Interviewer: The target is a DUF4232 domain-containing protein from Streptomycetaceae.

Target sequence: MTSISRRALVLASAALFAATGATVGATGAQAADGAQGAKASPPVPNCQVSDLHLSIGRVTAGAGSVFVPIQFQNVNPHNCVMRGYPVVVLLDQGKRPITFPARRSFNRPVTTVTVRTGHKAFATIRTNNQGFGPRCRPPSSFIRVFPPGAGGNSALITYRLRVCGMFRVSPVSLTAP

Starting minibinder: DDDDDDDDDDIKKIIKLIKEHIPNPEDEEYLLDLLKDYAKDDDDDDFDIDGFEEFLKFLNKSN

Modelled complex:
């Protein structure tokens, strides 16, 4: 099986160059590449967690509520899209959930947004102010966020937030709250 | 009075999803206790059934 005469291989090298012209279909492969690109131009992809840096923006309060913006910054060189609501859960220091996922707020339209490189989308958490609702939960150590359309992947934000009564999240938008 | 049926339907869906996705009885009991606090929210906001299922699947991966 392994009695290969290495010495005889010197003359076989001439046969390898003859294969260069056999696949003129390489030009067809080039045309196929162009045709495939033209046939199925995909839409701009959904933002994945790996495309994003998540943070908490400027917290505001009013009318018995606290508003906590989640910022989704696109840190990839490619545009991506987001549509709908993130899933948002508060976690304790041991990463055990202390809330159910935030309810979806109806007060803003659901739109598809294109998040350009370096730009941000926003989704705002709303909860009751202290003293304006039912019993407050213990403060979080983390906020876990599942961006919409990101295939069930999540990011973890180190942030202390206390929810009281309501716990809601807006759809994503390009407008800062 | 008639509004009780809508809340009961959502609660039944949540319980069903918890039982389907959470095999550990201690975790199931913990989540059902959290559900009592969730059920007290009377706002007109919609329950995110798909997001909740996604969250439950994440909890199973973490275990």
């Amino acid at each position: 099986m392994t009695s290969i005469s290495r010495r005889a291989l010197v003359l076989a090298s001439a046969a390898l160059f003859a294969a260069t012209g056999a696949t003129v279909g390489a030009t067809g492969a080039q045309a196929a590449d162009g045709a495939q690109g033209a046939k199925a131009s995909p839409p701009v992809p959904n933002c994945q967690v790996s495309d994003l840096h998540l943070s908490i923006g400027r917290v505001t309060a009013g009318a018995g509520s606290v508003f906590v913006p989640i910022q989704f910054q696109n840190v990839n060189p490619h545009n991506c899209v987001m549509r709908g609501y993130p899933v948002v859960v508060l976690l304790d220091q041991g990463k055990r959930p202390i809330t159910f996922p935030a309810r979806r707020s109806f007060n803003r339209p659901v739109t598809t947004v294109t998040v350009r490189t370096g730009h941000k989308a926003f989704a705002t958490i709303r909860t009751n102010n202290q003293g304006f609702g039912p019993r407050c939960r213990p403060p979080s150590s983390f906020i876990r966020v599942f961006p919409p359309g990101a295939g069930g992947n999540s990011a973890l934000i180190t942030y202390r937030l206390r929810v009281c009564g309501m716990f809601r999240v807006s759809p994503v938008s390009l407008t800062a709250p | 009075d008639d509004d009780d049926d809508d809340d009961d339907d959502d609660i039944k869906k949540i319980i069903k999803l918890i039982k389907e996705h959470i095999p550990n009885p201690e975790d199931e009991e913990y989540l059902l206790d959290l559900l009592k606090d969730y059920a007290k929210d009377d706002d007109d906001d919609d329950f995110d059934i798909d997001g909740f299922e996604e969250f439950l699947k994440f909890l199973n991966k973490s275990n």

Designer: All structures and outcomes here are a model's predictions, plausible but unmeasured.

Interviewer: Take the binder mutations Y30→D, D43→E, D46→T and F58→P. Y30 rests on target R96 and P97, D43 grazes R103, D46 contacts R104 and F106, and F58 meets R144 and F146.

Designer: This mutant ranks lower than the start, with no reliable placement. Lost rings or a proline in the third helix could be responsible.

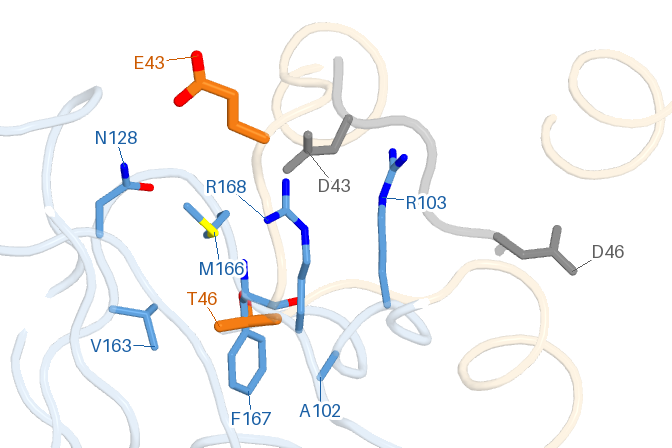
D46→T and D43→E on the earlier pose near target R103 and R168, with old side chains gray, new ones orange and target residues blue. These views use one predicted model apiece and draw its polar contacts as dashes; only those that persist from model to model count as bonds in the text.

Interviewer: What about L35→K, D41→T, D44→E and D46→W? L35 touches target F100, the backbones of D41 and D46 bond to R103 and R104 respectively, and D44 has no lasting contact.

Designer: It is a poorer predicted binder, and its position is uncertain. Lysine may suit F100's nonpolar face badly.

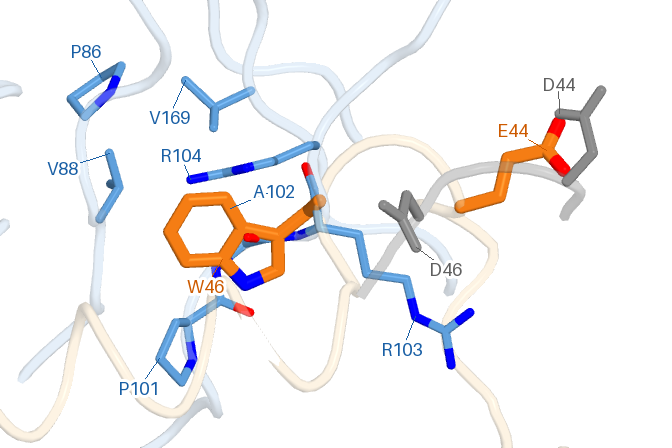
D46→W and D44→E on the earlier pose near target R103 and R104.

Interviewer: And L34→Y alone? That second-helix leucine lies against target I98 and F100.

Designer: It is predicted to be harmful, leaving no convincing complex. Tyrosine may be too bulky against this target loop.

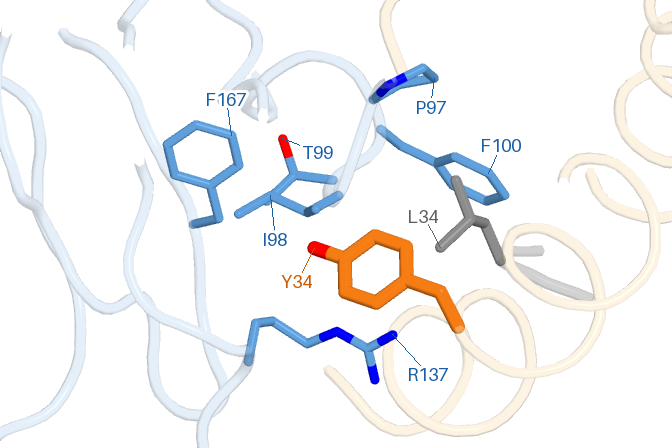
L34→Y near target I98 and F100.

Interviewer: On the same helix, Y38 leans on target F100 and R103. What does Y38→E do?

Designer: It ranks far higher and becomes the best design so far. E38 keeps the F100 contact and a backbone hydrogen bond to R103, and adds a salt bridge to R137. Negative charge probably suits this arginine-rich patch.

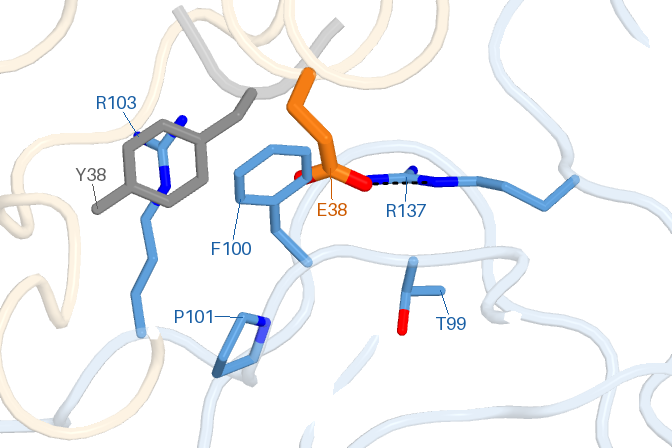
Y38→E near target F100, R103 and R137.

Interviewer: Building on that, try F47→Y and D48→L in the binder's loop. F47 touches target R103, and D48 forms a salt bridge with R104.

Designer: The pair is expected to reduce affinity sharply. Both touch R103 and Y47 reaches F106, but the R104 bridge disappears, and binder Y30 and L34 stop packing against P97. These losses likely outweigh the gains.

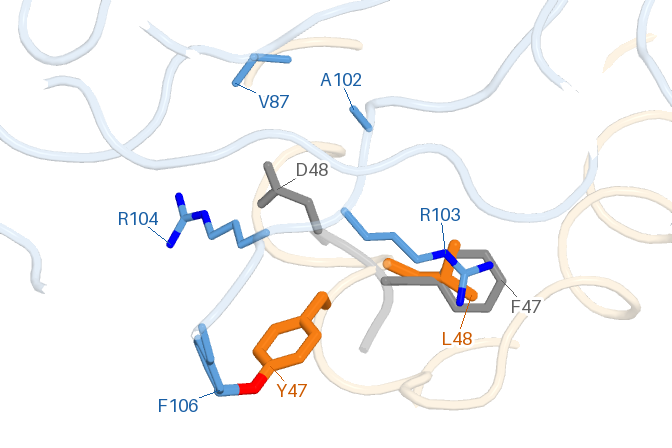
D48→L and F47→Y near target R103, R104 and F106.

Interviewer: How about L35→K, D41→Q, F47→S and F58→W? L35 meets target F100, D41 pairs with R135 and R137, F47 touches R103, and F58 lies on R144, F146 and S154.

Designer: This ranks far lower and cannot be placed with confidence. Removing D41's charge is one possible cause among several.

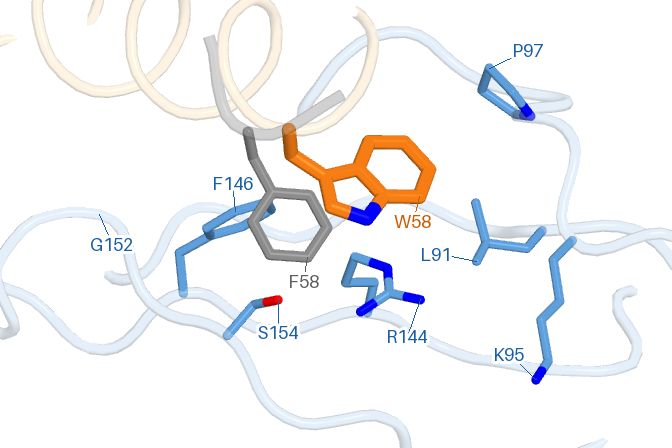
F58→W near target R144, F146 and S154.

Interviewer: Consider D44→F, D46→G, E54→N and F55→H. D44 brushes target R168, and D46 brushes R103 and R104. E54 contacts F146 and G152, while F55 covers V89, P97 and F146.

Designer: The mutant is a better predicted binder, so all four carry forward. F44 settles against R103, G46 bonds backbone to backbone with R104, N54 retains G152, and H55 retains V89 and F146. Glycine's flexibility may help the loop fit, but no mutation is tested alone.

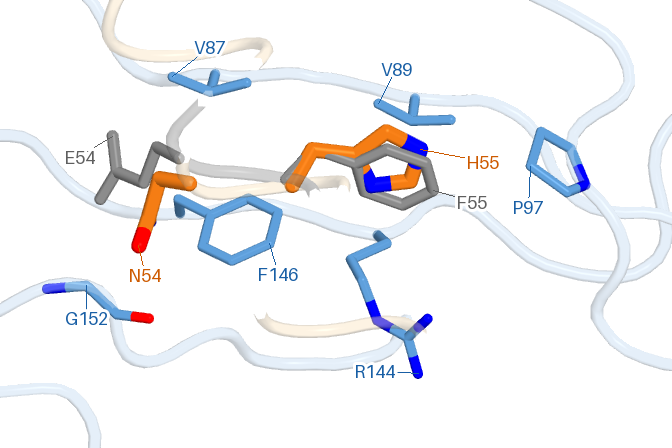
F55→H and E54→N near target V89, F146 and G152.

Interviewer: What of I14→G and F44→W? I14, in the first helix, touches target F100, and F44 touches R103.

Designer: They rank far below the best design so far, without a dependable pose. Glycine removes a nonpolar side chain and may loosen the helix, though tryptophan could also fit poorly.

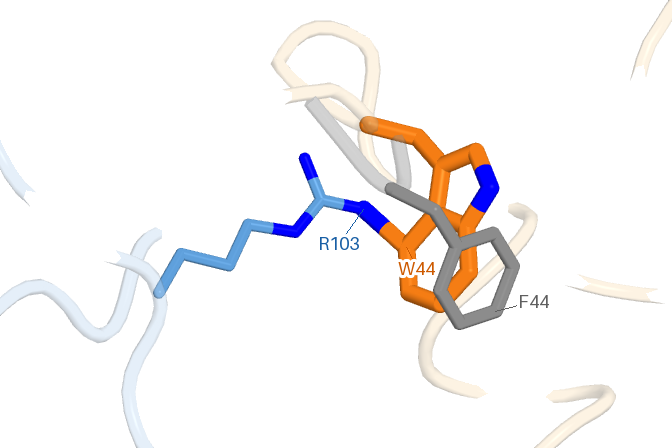
F44→W beside target R103.

Interviewer: Suppose we make L34→S, E38→R, D48→E and F58→T. L34 spans target P97 to F100, E38 pairs with R103 and R137, D48 pairs with R104, and F58 covers R144, F146 and S154.

Designer: That is predicted to be very harmful, and the binder sits differently. S34 keeps only F100, E48 grazes V87, and T58 loses steady contact. R38 puts positive charge beside R103, so repulsion may compound the lost packing.

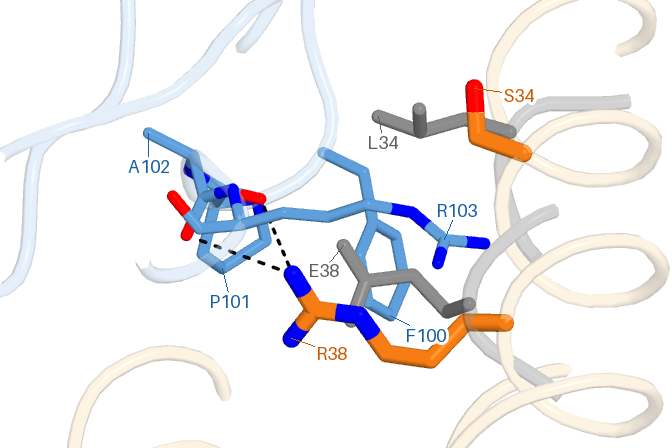
E38→R and L34→S near target F100 and R103, with the old binder laid onto the new pose.

Interviewer: And L31→N, L34→I, F58→Y and S62→G? L31 skims target P97 and F100, L34 lies along that loop, F58 rests on R144, F146 and S154, and S62 has no stable partner.

Designer: It is a much poorer predicted binder, with no clear placement. Changes against the F100 loop may be responsible, but the effects cannot be separated.

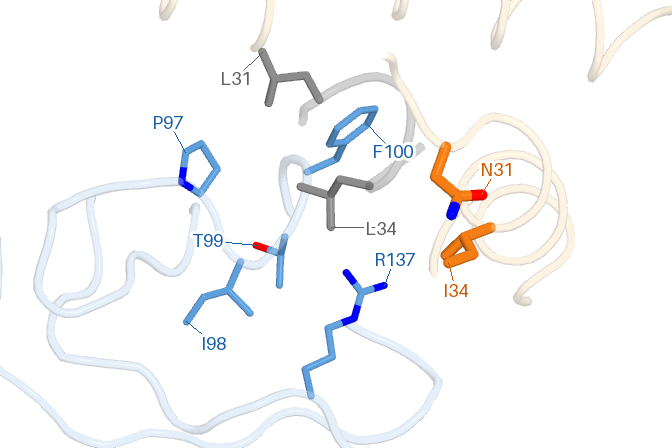
L34→I and L31→N on the earlier pose near target P97 and F100.

Interviewer: What does E38→L do alone? Besides its salt bridges, E38 bonds to target F100's backbone.

Designer: It ranks far lower. Leucine touches T99, F100 and R137 but makes none of those polar links, and binder D41 also loses its bridge to R137. Packing apparently cannot replace the acid.

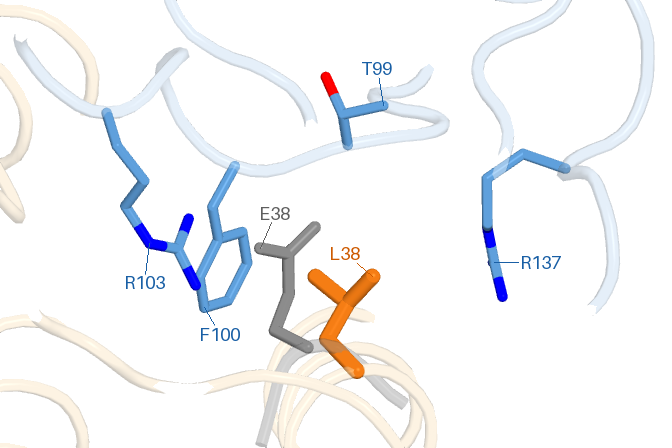
E38→L near target F100, R103 and R137.

Interviewer: And Y30→Q? The tyrosine lies against target R96 and bonds to P97's backbone.

Designer: It is expected to reduce affinity greatly. Glutamine preserves the hydrogen bond but loses the R96 packing, and binder E38, D41 and L59 lose contacts too. The ring probably steadies the wider interface.

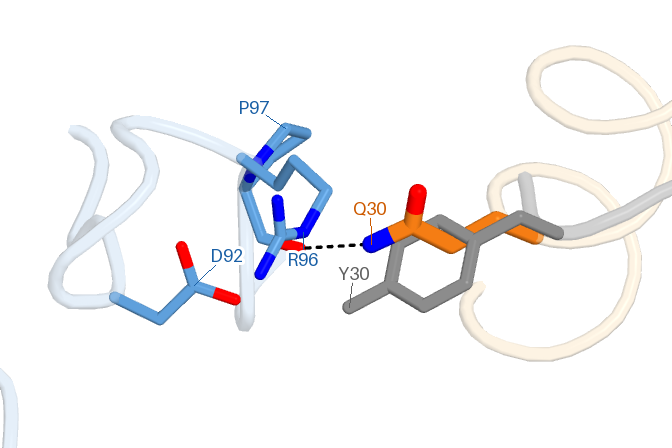
Y30→Q near target R96 and P97.

Interviewer: How do E38→S and F52→W fare? E38 bridges target R103 and R137, and F52, in the third helix, meets F100 and P101.

Designer: They rank much lower, with no trustworthy pose. Serine is short and uncharged, and tryptophan may crowd F100.

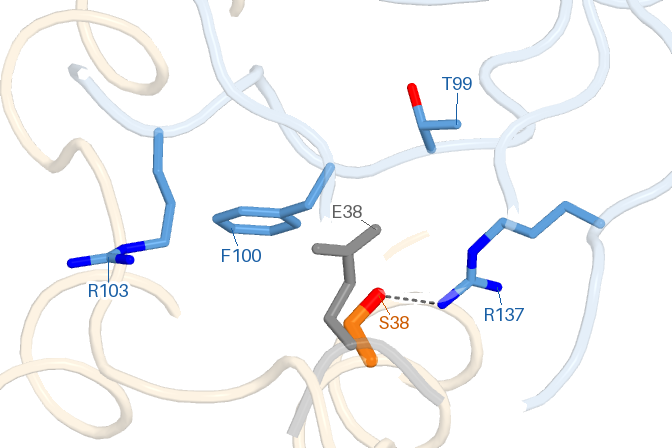
E38→S near target R103 and R137.

Interviewer: Take Y30→D, E38→N, F52→W and F58→M. The old residues contact target R96, R103, F100 and F146, respectively, among others.

Designer: The set is predicted to be very harmful, and docking is uncertain. Losing Y30's ring or E38's charge could suffice, judging by the single mutations.

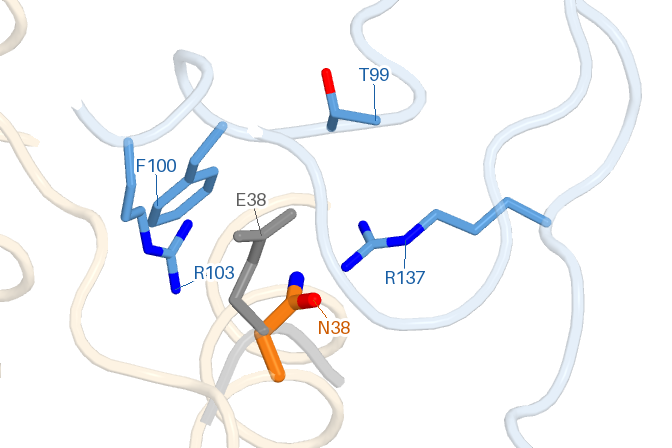
E38→N on the earlier pose near target R103 and R137.

Interviewer: What about L31→F, D45→Q, D48→M and F52→Y? L31 grazes target P97 and F100, D45's backbone bonds to R168, D48 pairs with R104, and F52 touches F100 and P101.

Designer: This is a far poorer predicted binder, lacking a reliable position. Fewer acids or extra bulk around F100 might explain it.

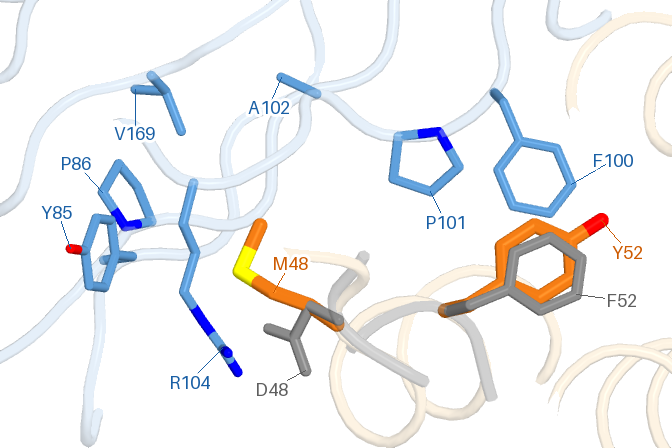
D48→M and F52→Y near target F100, P101 and R104.

Interviewer: And L31→I with L59→A? L31 only skims the target, while L59 rests on P97.

Designer: The mutant ranks far lower. I31 now packs against F100 and binder D45 pairs with R168, but A59 loses P97 and D41 loses its R137 bridge. Alanine may be too short to support this edge.

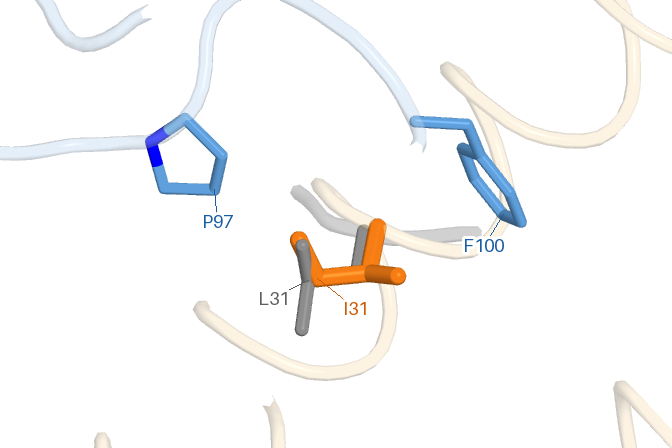
L31→I near target P97 and F100.

Interviewer: Consider L31→T, L34→F, D45→R and G46→L. Both leucines face the target's F100 loop, and the backbones of D45 and G46 bond to R168 and R104, respectively.

Designer: A large drop in affinity is expected, with no convincing complex. A ring at 34 may crowd the target, and R45 may repel its arginines.

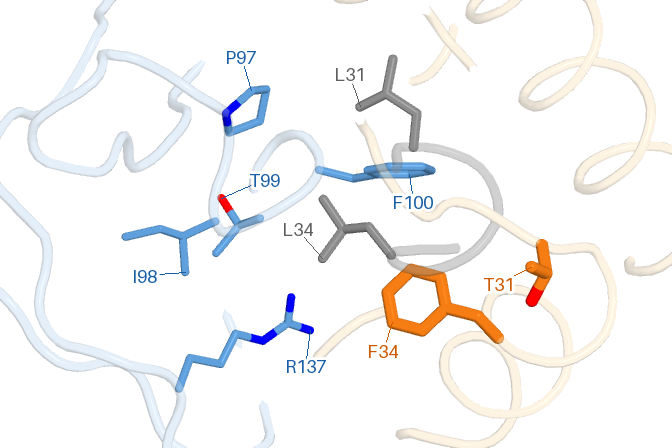
L34→F and L31→T on the earlier pose near target I98 and F100.

Interviewer: How about D37→L and F58→Y? D37 has no steady target contact, and F58 covers R144, F146 and S154.

Designer: This ranks higher and becomes the best design so far. L37 lies against R137, while Y58 keeps the ring's contacts, adds N153 and hydrogen-bonds to S154. Either could explain the gain. F58→Y also appeared in a much poorer mutant, so its companions evidently matter.

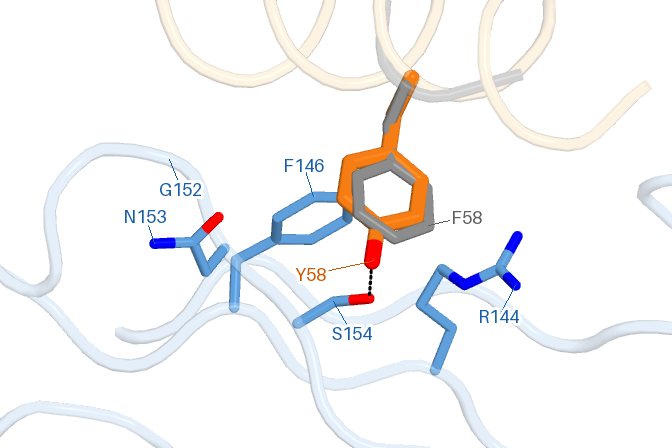
F58→Y near target R144, F146, N153 and S154.

Interviewer: From there, try L34→V, E38→Q, D41→E and D45→N. L34 spans target P97 to F100, E38 bridges R103 and R137, D41 pairs with R137, and D45 brushes R103, R104 and F106.

Designer: It ranks far lower, with no dependable placement. The changes look conservative, but neutralizing E38 or shortening L34 could undermine central contacts.

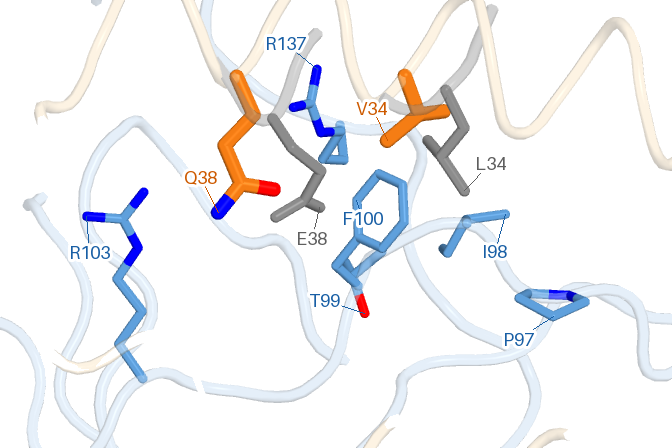
E38→Q and L34→V near target F100, R103 and R137.

Interviewer: Which design comes out on top?

Designer: The one carrying D37→L, Y38→E, D44→F, D46→G, E54→N, F55→H and F58→Y. It is a far better predicted binder than the start, with a confidently modelled interface.

Final sequence: DDDDDDDDDDIKKIIKLIKEHIPNPEDEEYLLDLLKLEAKDDDFDGFDIDGFENHLKYLNKSN

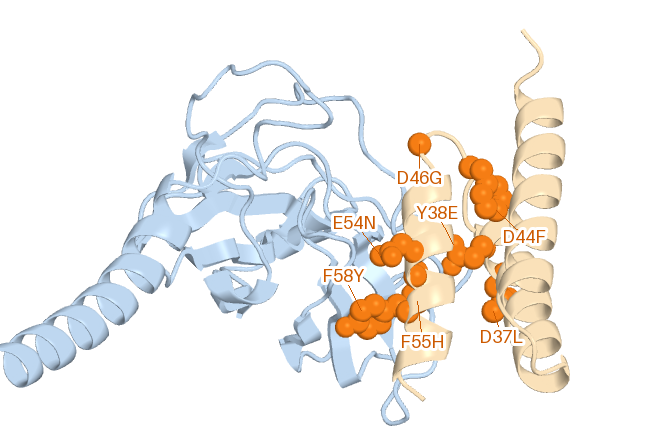
The final complex, with the target pale blue, the binder pale orange and side chains that differ from the start as orange spheres.

Interviewer: What does this target want from a binder?

Designer: The predictions favor nonpolar side chains around target P97 to P101, supplied by binder I14, L34, L35, F47, F52 and L59, with Y30's ring against R96. They also favor acids facing the arginines, above all E38 between R103 and R137, supported by D41.

With evidence only from combined mutations, they favor F44 against R103, glycine at 46 beside R104, L37 against R137, and N54, H55 and Y58 across the patch around F146, G152 and S154.

The clearest things to avoid are losing the acid at 38, losing the ring at 30 and putting a bulky ring at 34. Positive charge near the target's arginines also looks unfavorable.